# Mutating a minibinder against DNA polymerase III subunit chi

The target is DNA polymerase III subunit chi from Candidatus Erwinia haradaeae.

Target sequence: MTNVTFYLLPPENSSQETTIKDKLIYYLAHTNWCTGKRILISCPSEKEAVKIDQALWNQPTYSFVPHNLAQQGPSYGAPIEITWSNQVFTGPRNLLINLLPYLINSFSEFLEIIDFAPNEQPWKQLARNRYKKYQSLGYQIDIQKIRSEHI

Starting binder sequence: MDKALSIMQKLQILMNKRAGNGDGELTEYEKEKLEEAAENYKEMAKSGELSDENLKKLYKNLMMSFSPTGDKKLKSKAEEYGKEFVEILKKLQ

Predicted complex (target, then binder):
């Protein structure tokens, strides 16, 4: 049965280049690689995908995590691939990290899903819609509330 | 000549092997990104942003990224290159 971890994000009022959500994404990419998982990070735009790709190359804490933008990496597919829009990703993957306001068509092929609920409308309601979808499918959902003081 | 870039390339080749990419040969994209990353690390070192504590965290997390391997030879090389990388960054400060 598919397991979903749903992160409830605090309000994002910072003008900082790296948000709490960003830091959490980098942390989750690193820690899930360390447990041997193959990961898809599905982004709403090329800009967001490139931002994550660059952070994983450049930030000392999370550098050398094996990742690539989809279709720009090796033909075997990197353990962590980052997509945007309707890009094809390479090979089977254990974990979906969903950054889209909607579910990708292949979401049901993943045994693990990480999702996020922003605090701001309309994205909060869209996340609630995804939560109801997971619930209707009988998925196991674990909710993690993220406090702004614990980045 | 560029010691930081050279060691980062060696680390990336090892990681590519760890990730199942045959001999770990770098793509042109990886070479470009490593050049950019090496310049970023050198700037951080020169500005004093890489404290001893930050370098210990870097080394710890780097070794964790290699930990899901049963290849003792690869793990030993990763430790050697990781230590060298930290020493290079220390000398740039």
């Amino acid at each position: 049965m598919t397991n979903v971890t749903f992160y409830l994000l605090p309000p994002e009022n910072s003008s900082q280049e790296t948000t709490i959500k960003d830091k959490l994404i980098y942390y989750l990419a690193h820690t899930n690689w360390c447990t041997g998982k193959r990961i898809l990070i599905s982004c709403p735009s090329e800009k967001e995908a490139v931002k994550i790709d660059q952070a994983l190359w450049n930030q000392p804490t999370y550098s050398f995590v094996p990742h690539n933008l989809a279709q720009q990496g090796p033909s075997y597919g990197a353990p962590i691939e980052i997509t945007w829009s309707n890009q094809v990703f390479t090979g089977p993957r254990n974990l979906l990290i969903n950054l889209l306001p909607y579910l990708i068509n292949s979401f049901s092929e993943f045994l693990e899903i990480i999702d996020f609920a922003p605090n701001e409308q309309p994205w909060k309601q869209l996340a609630r819609n995804r939560y109801k979808k997971y619930q209707s499918l009988g998925y196991q959902i674990d909710i993690q509330k993220i406090r702004s003081e614990h980045i | 000549m560029d010691k930081a870039l050279s060691i980062m390339q060696k680390l990336q080749i090892l990681m590519n092997k760890r990730a199942g990419n045959g001999d770990g040969e770098l793509t042109e994209y990886e070479k470009e990104k490593l050049e950019e990353a090496a310049e970023n690390y050198k700037e951080m070192a020169k500005s004093g942003e890489l404290s001893d504590e930050n370098l210990k965290k870097l080394y710890k997390n780097l070794m964790m990224s290699f930990s899901p391997t049963g290849d003792k030879k690869l793990k030993s090389k990763a430790e050697e290159y990781g230590k060298e990388f930290v020493e290079i960054l220390k000398k740039l400060q």

All structures and changes in binding described here are computed predictions, and none has been confirmed by measurement.

## Mutant 1

The starting design is the first reference for comparison. In its helix 1, Arg18 rests on target Trp33, and Ala19 on target Pro66 and Pro79. Do R18I and A19L reduce the binder's hold?

Yes, the predicted hold is reduced, and neither is kept. Leu19 meets target Tyr76 and Pro79, but Ile18 finds no lasting partner. Giving up the Trp33 contact may outweigh the gain.

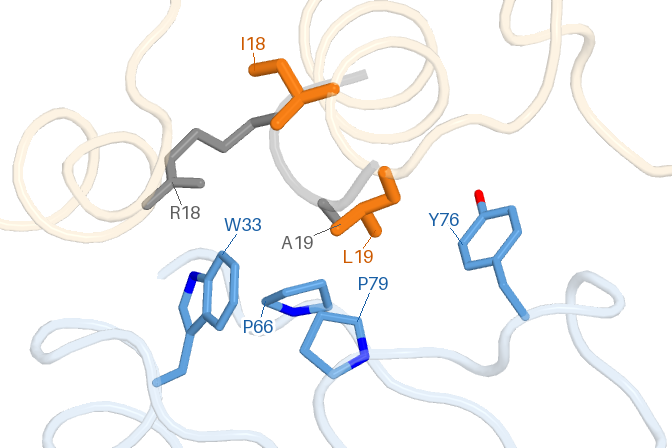
R18I and A19L near target Trp33, Tyr76 and Pro79, with old side chains gray, new ones orange and target residues blue. The close-ups each come from a single predicted structure, whose polar contacts are dashed; only those that persist from model to model count as bonds in the text.

## Mutant 2

In binder helix 2, Lys33 and Leu34 lie against target Trp57, and Met44 against target Pro60. How would K33L, L34I and M44N affect complex formation?

Complex formation is predicted to be strongly disfavoured, so the reference stays. The mutant cannot be placed reliably on the target, leaving no contacts to explain the result.

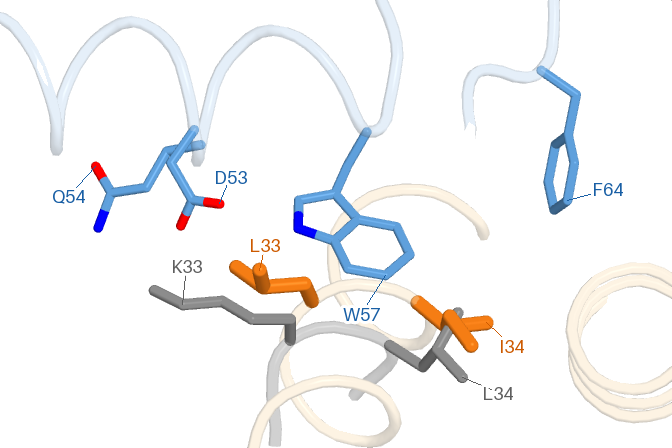
K33L and L34I beside target Asp53, Trp57 and Phe64.

## Mutant 3

Binder Leu34 touches target Trp57, while Tyr41, also in helix 2, touches target Pro60 and hydrogen-bonds to Ser63. Would you agree that L34M with Y41E makes a better binder?

No, it is predicted to bind far worse and is dropped. Met34 still reaches Trp57, but Glu41 only grazes target Asn58. A charged side chain probably substitutes poorly for the aromatic ring.

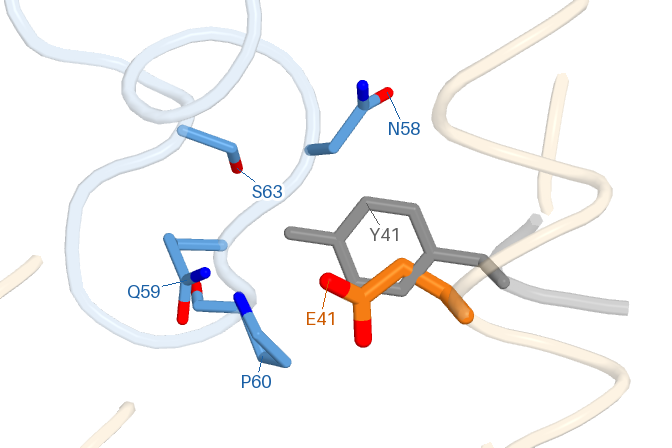
Y41E with target Asn58, Pro60 and Ser63.

## Mutant 4

A19F, L34V and Y41F alter the binder's contacts with target Pro66 and Pro79, with Trp57, and with Pro60 and Ser63, respectively. Do they loosen the hold?

Yes, the modelled hold is much weaker, and all are discarded. The binder shifts: Phe19 adds target Trp33, Phe41 moves to Tyr62, and Val34 scarcely reaches Trp57. Valine may be too short, though any of the three could contribute.

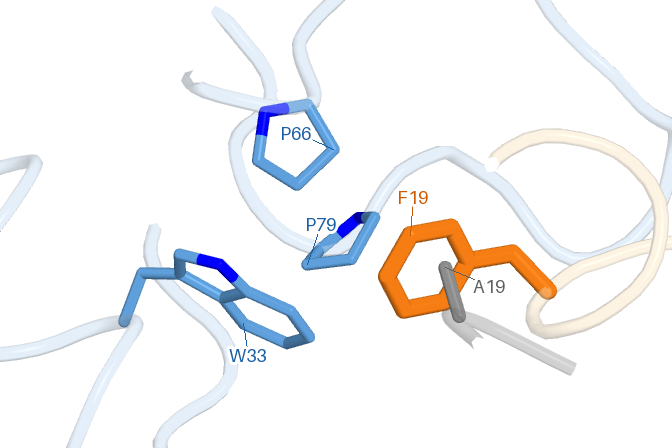
A19F among target Trp33, Pro66 and Pro79.

## Mutant 5

Binder Met15, in helix 1, sits against target Trp33 and Pro66, and Leu62, in helix 3, against target Phe64. What do you predict for M15Q with L62Y?

The computed complex is much less favourable, and the reference stands. No dependable bound arrangement emerges. Adding polarity and bulk at a hydrophobic patch is a possible cause.

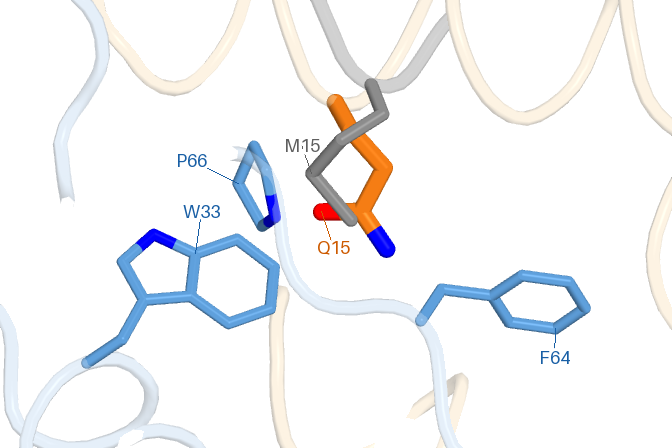
M15Q facing target Trp33, Phe64 and Pro66.

## Mutant 6

Binder Gln12, in helix 1, contacts target Trp57 and Phe64, and Leu58, in helix 3, contacts target Pro60. Is the Q12L and L58F mutant a better binder?

Yes, it is predicted to bind better and becomes the reference. Leu12 lies against target Trp57 and Pro66, Phe58 meets target Tyr62, and binder Arg18 gains a hydrogen bond to the target's Trp33 backbone. Extra nonpolar surface plausibly suits these rings, although neither mutation is tested alone.

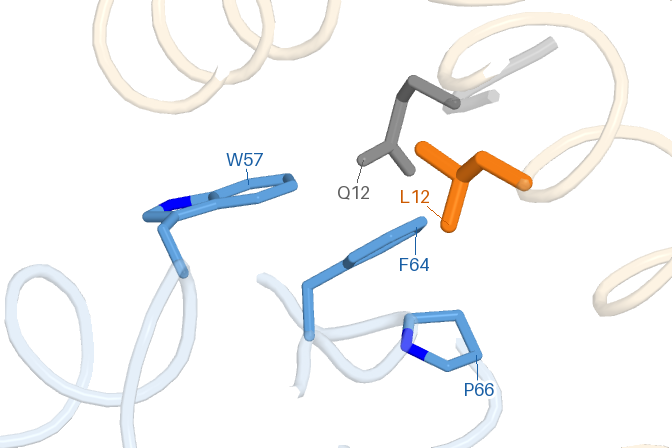
Q12L beside target Trp57, Phe64 and Pro66.

## Mutant 7

Binder loop residue Asn21 now touches target Tyr76, while Lys57, in helix 3, has no stable partner. Do N21M and K57I weaken the hold?

No, the predicted hold becomes firmer, and both join the reference. Met21 stays on Tyr76, Ile57 brushes target Thr61, and binder Tyr41 and Phe58 settle against target Pro60. The benefit may therefore be partly indirect.

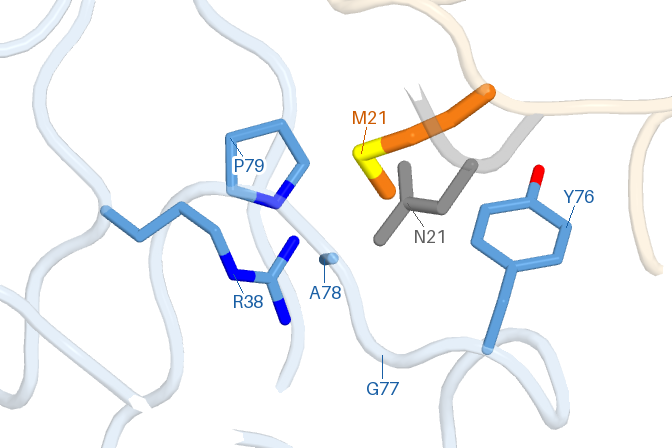
N21M near target Arg38, Tyr76 and Pro79.

## Mutant 8

Binder Met15 now spans target Trp33, Phe64 and Pro66, while Ile57 just reaches target Thr61. What happens to complex formation with M15A and I57Q?

It is predicted to be heavily disfavoured, so neither carries forward. Ala15 retains Trp33 and Pro66 but misses Phe64, and Gln57 makes no lasting contact. Alanine probably leaves the hydrophobic patch underfilled.

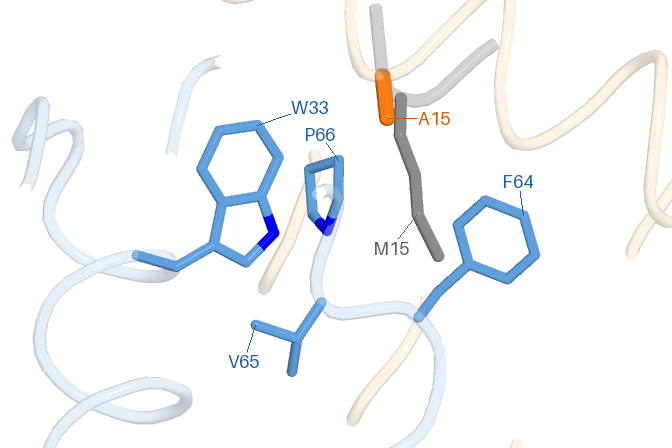
M15A with target Trp33, Phe64 and Pro66.

## Mutant 9

Binder Leu12 covers target Trp57 and Pro66, beside Met15 on target Trp33, Phe64 and Pro66. Would you agree that L12M with M15T improves on the reference?

No, predicted binding is far worse, and the pair is dropped. Met12 trades Trp57 for Phe64, which Thr15 no longer reaches. Binder Ala37 also leaves Trp57, so poorer coverage of that ring may add to the cost of shortening residue 15.

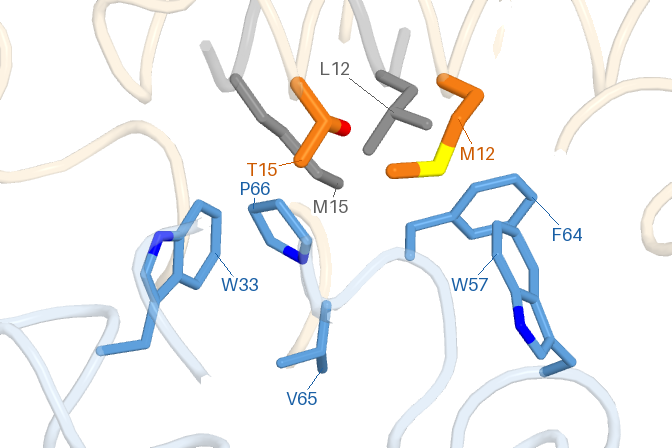
L12M and M15T against target Trp33, Trp57, Phe64 and Pro66.

## Mutant 10

Binder Glu30, in helix 2, skims target Asn68 and Pro74, as Ile57 does target Thr61. Do E30K and I57L reduce the hold?

Yes, the computed hold falls sharply, and the reference is unchanged. Lys30 reaches target Trp57 and Leu57 reaches target Tyr62, but binder Tyr41 and Met44 leave target Pro60. The new contacts seem to come at the expense of helix 2's seat on that loop.

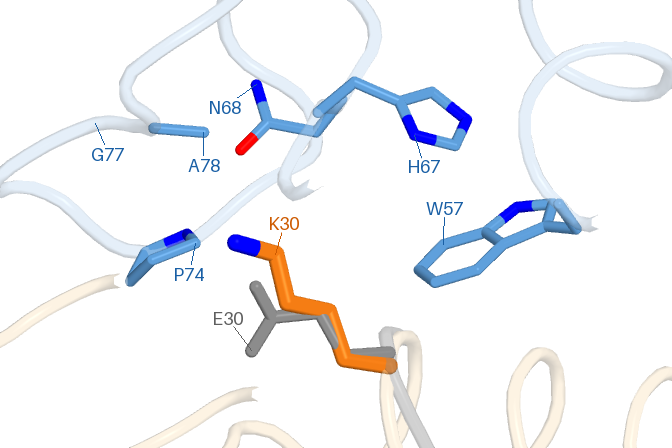
E30K near target Trp57, Asn68 and Pro74.

## Mutant 11

In binder helix 3, Ile57 grazes target Thr61, and Leu62 rests on target Ser63 and Phe64. How would the complex fare with I57F and L62V?

Its formation is predicted to be far less favoured, and both are set aside. Phe57 still only brushes Thr61, while Val62 loses steady contact. Since the mutant with tyrosine at 62 also fared badly, leucine's size may suit this position.

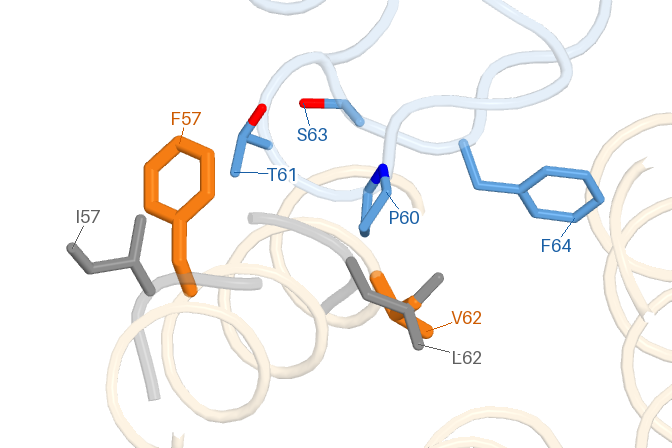
I57F and L62V beside target Thr61, Ser63 and Phe64.

## Mutant 12

Binder Ser65, in helix 3, hydrogen-bonds to target Trp33, which binder Met15 covers along with Phe64 and Pro66. Does M15Q with S65N give a better binder?

No, it is expected to bind much worse and is not kept. Gln15 hydrogen-bonds to the target's Phe64 backbone, and Asn65 to target His30 and Trp33, but neither packs against Trp33. Polar bonds apparently fail to replace that packing.

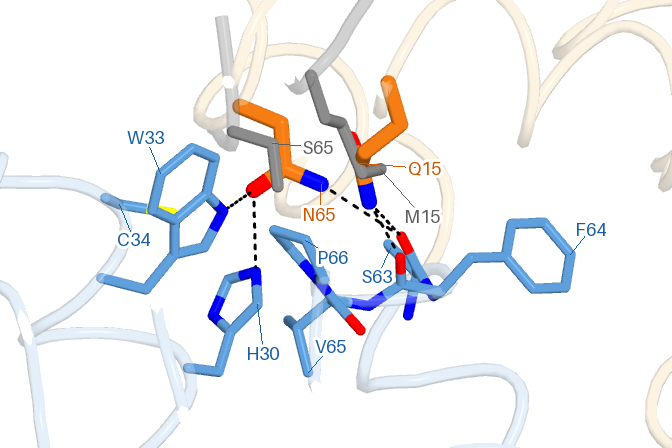
M15Q and S65N with target His30, Trp33 and Phe64.

## Mutant 13

Binder Glu30 lightly contacts target Asn68 and Pro74, and Ser65 bonds to target Trp33. Do E30K and S65Q loosen the hold?

Yes, the predicted hold is weaker, so the reference remains. Lys30 touches target Trp57 and hydrogen-bonds to Asn68, while Gln65 keeps the Trp33 bond and adds target Cys34. As in the earlier E30K mutant, binder Tyr41 and Met44 leave target Pro60, which may be the cost.

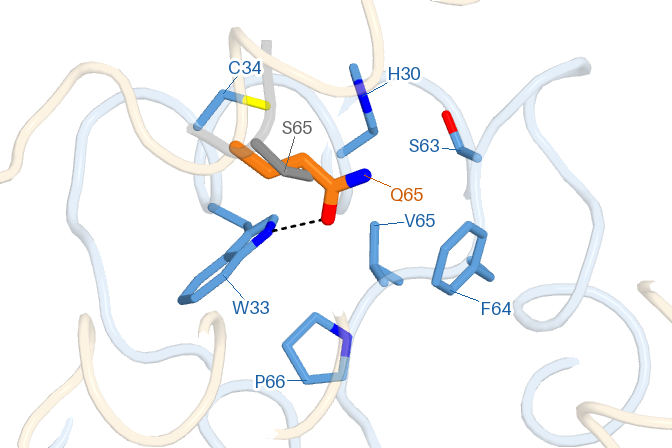
S65Q near target His30, Trp33 and Cys34.

## Mutant 14

E30D shortens the binder side chain skimming target Asn68 and Pro74, and I57V the one skimming target Thr61. What do you predict for complex formation?

It is strongly disfavoured in the prediction, and both are discarded. Asp30 meets target Trp57, Val57 has no regular partner, and binder Tyr41 loses target Pro60 and its bond to the Gln59 backbone. Disturbed contact with that loop is again a plausible cause.

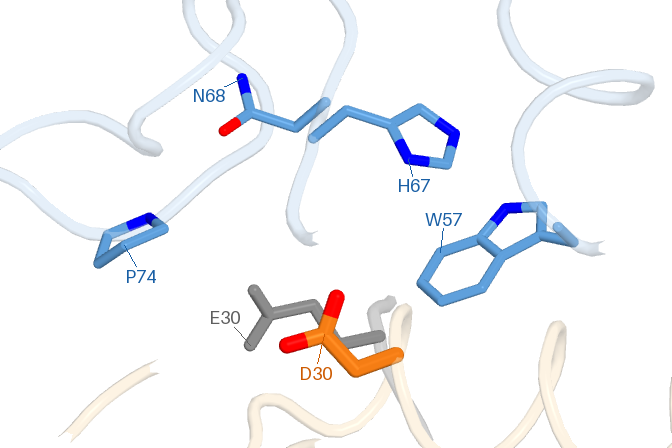
E30D beside target Trp57, Asn68 and Pro74.

## Mutant 15

Binder Asn16, in helix 1, just reaches target Pro66, Tyr76 and Pro79. Binder Glu30 skims target Asn68 and Pro74, and Met64, in helix 3, lies on target His30 and Cys34. Would you agree that N16Y, E30N and M64A improve binding?

Yes, predicted binding is better, and this becomes the reference. Tyr16 spreads across target Pro66, Tyr76, Ala78 and Pro79. Asn30 touches target Trp57 and hydrogen-bonds to Asn68, and Ala64 keeps Cys34. The tyrosine ring plausibly fills an underused nonpolar surface, but its share of the gain cannot be separated.

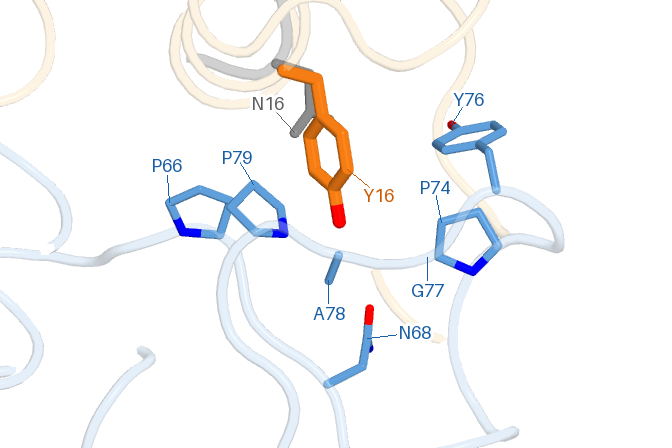
N16Y among target Pro66, Tyr76, Ala78 and Pro79.

## Mutant 16

In binder helix 2, Ala37 touches target Trp57, and Tyr41 lies along target Asn58, Gln59 and Ser63, bonding to the loop's backbone. Binder loop residue Pro68 touches target Cys34. Do A37L, Y41Q and P68W reduce the hold?

Yes, the modelled hold is reduced, and none is retained. Leu37 moves to target Phe64, and Trp68 reaches target Thr35 and Gly36, but Gln41 has no steady contact. Losing the tyrosine's network probably outweighs the additions.

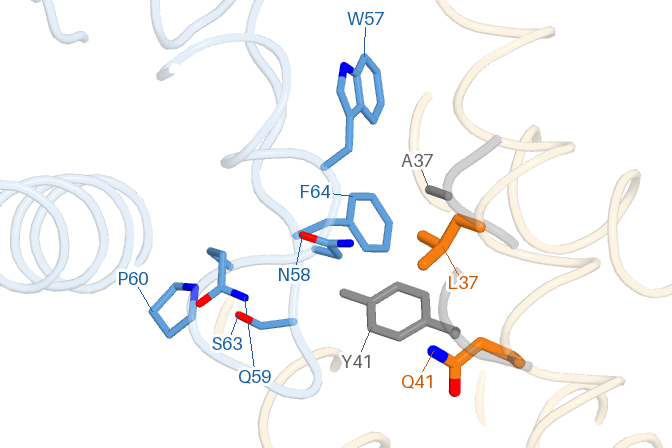
A37L and Y41Q with target Trp57, Gln59, Ser63 and Phe64.

## Mutant 17

Binder Met15 covers target Trp33, Phe64 and Pro66. Binder Tyr16 and Met21 share the target stretch from Tyr76 to Pro79, also reaching Pro66 and Arg38, respectively. How would M15Q, Y16N and M21A affect complex formation?

It is predicted to be strongly disfavoured, and the reference stands. Gln15 loses Phe64, while Asn16 and Ala21 make only glancing contacts. The likely cause is the loss of packing across adjoining patches.

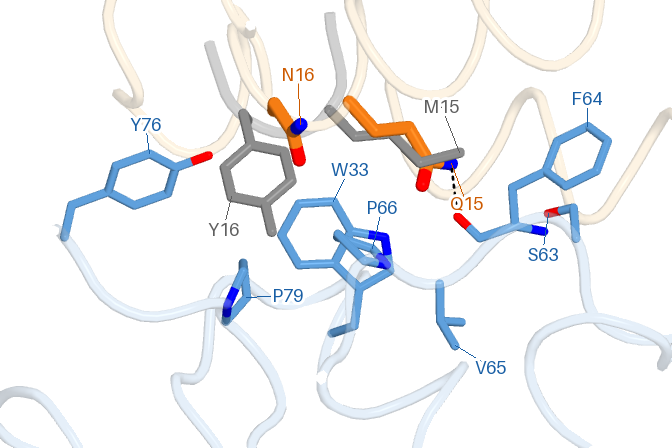
M15Q and Y16N near target Trp33, Phe64, Pro66 and Tyr76.

## What does this target want from a binder?

The best design is mutant 15, which carries Q12L, N16Y, N21M, E30N, K57I, L58F and M64A and is predicted to bind far better than the start.

Final sequence: MDKALSIMQKLLILMYKRAGMGDGELTEYNKEKLEEAAENYKEMAKSGELSDENLKIFYKNLMASFSPTGDKKLKSKAEEYGKEFVEILKKLQ

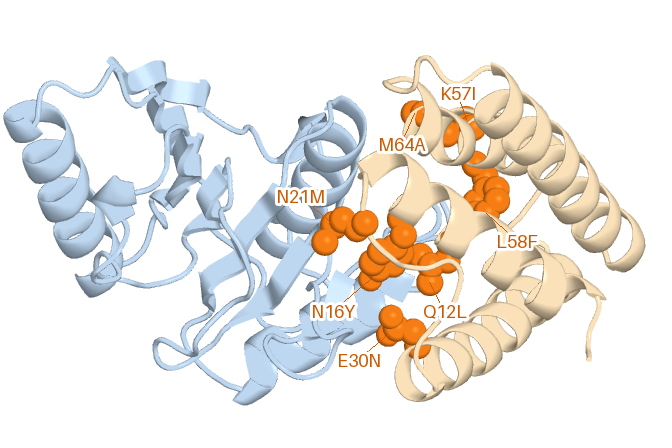
The final complex, with the target pale blue, the binder pale orange and side chains that differ from the start as orange spheres.

The predictions favour nonpolar coverage of target Trp33, Trp57, Phe64 and Pro66, extending to the loop around Tyr76. Because mutations always came in groups, preferences at single positions are inferences.

In binder helix 1 and the following loop, they favour Leu12, Met15, Tyr16 and Met21 for packing, with Arg18 bonding to the target's Trp33 backbone. In helix 2, they favour Leu34 against target Trp57, a neutral Asn30 bonding to target Asn68, and Tyr41 along the target loop from Asn58 to Ser63. In helix 3, they favour hydrophobic Ile57, Phe58 and Leu62, with a small, hydrogen-bonding Ser65, although Ile57's light contact does little to explain its place.

The predictions argue against small or polar residues at binder position 15, lysine or aspartate at 30, and replacing Leu34, Tyr41 or Leu62. Extra hydrogen bonds or peripheral contacts seldom appear to compensate for lost packing on the target's central rings.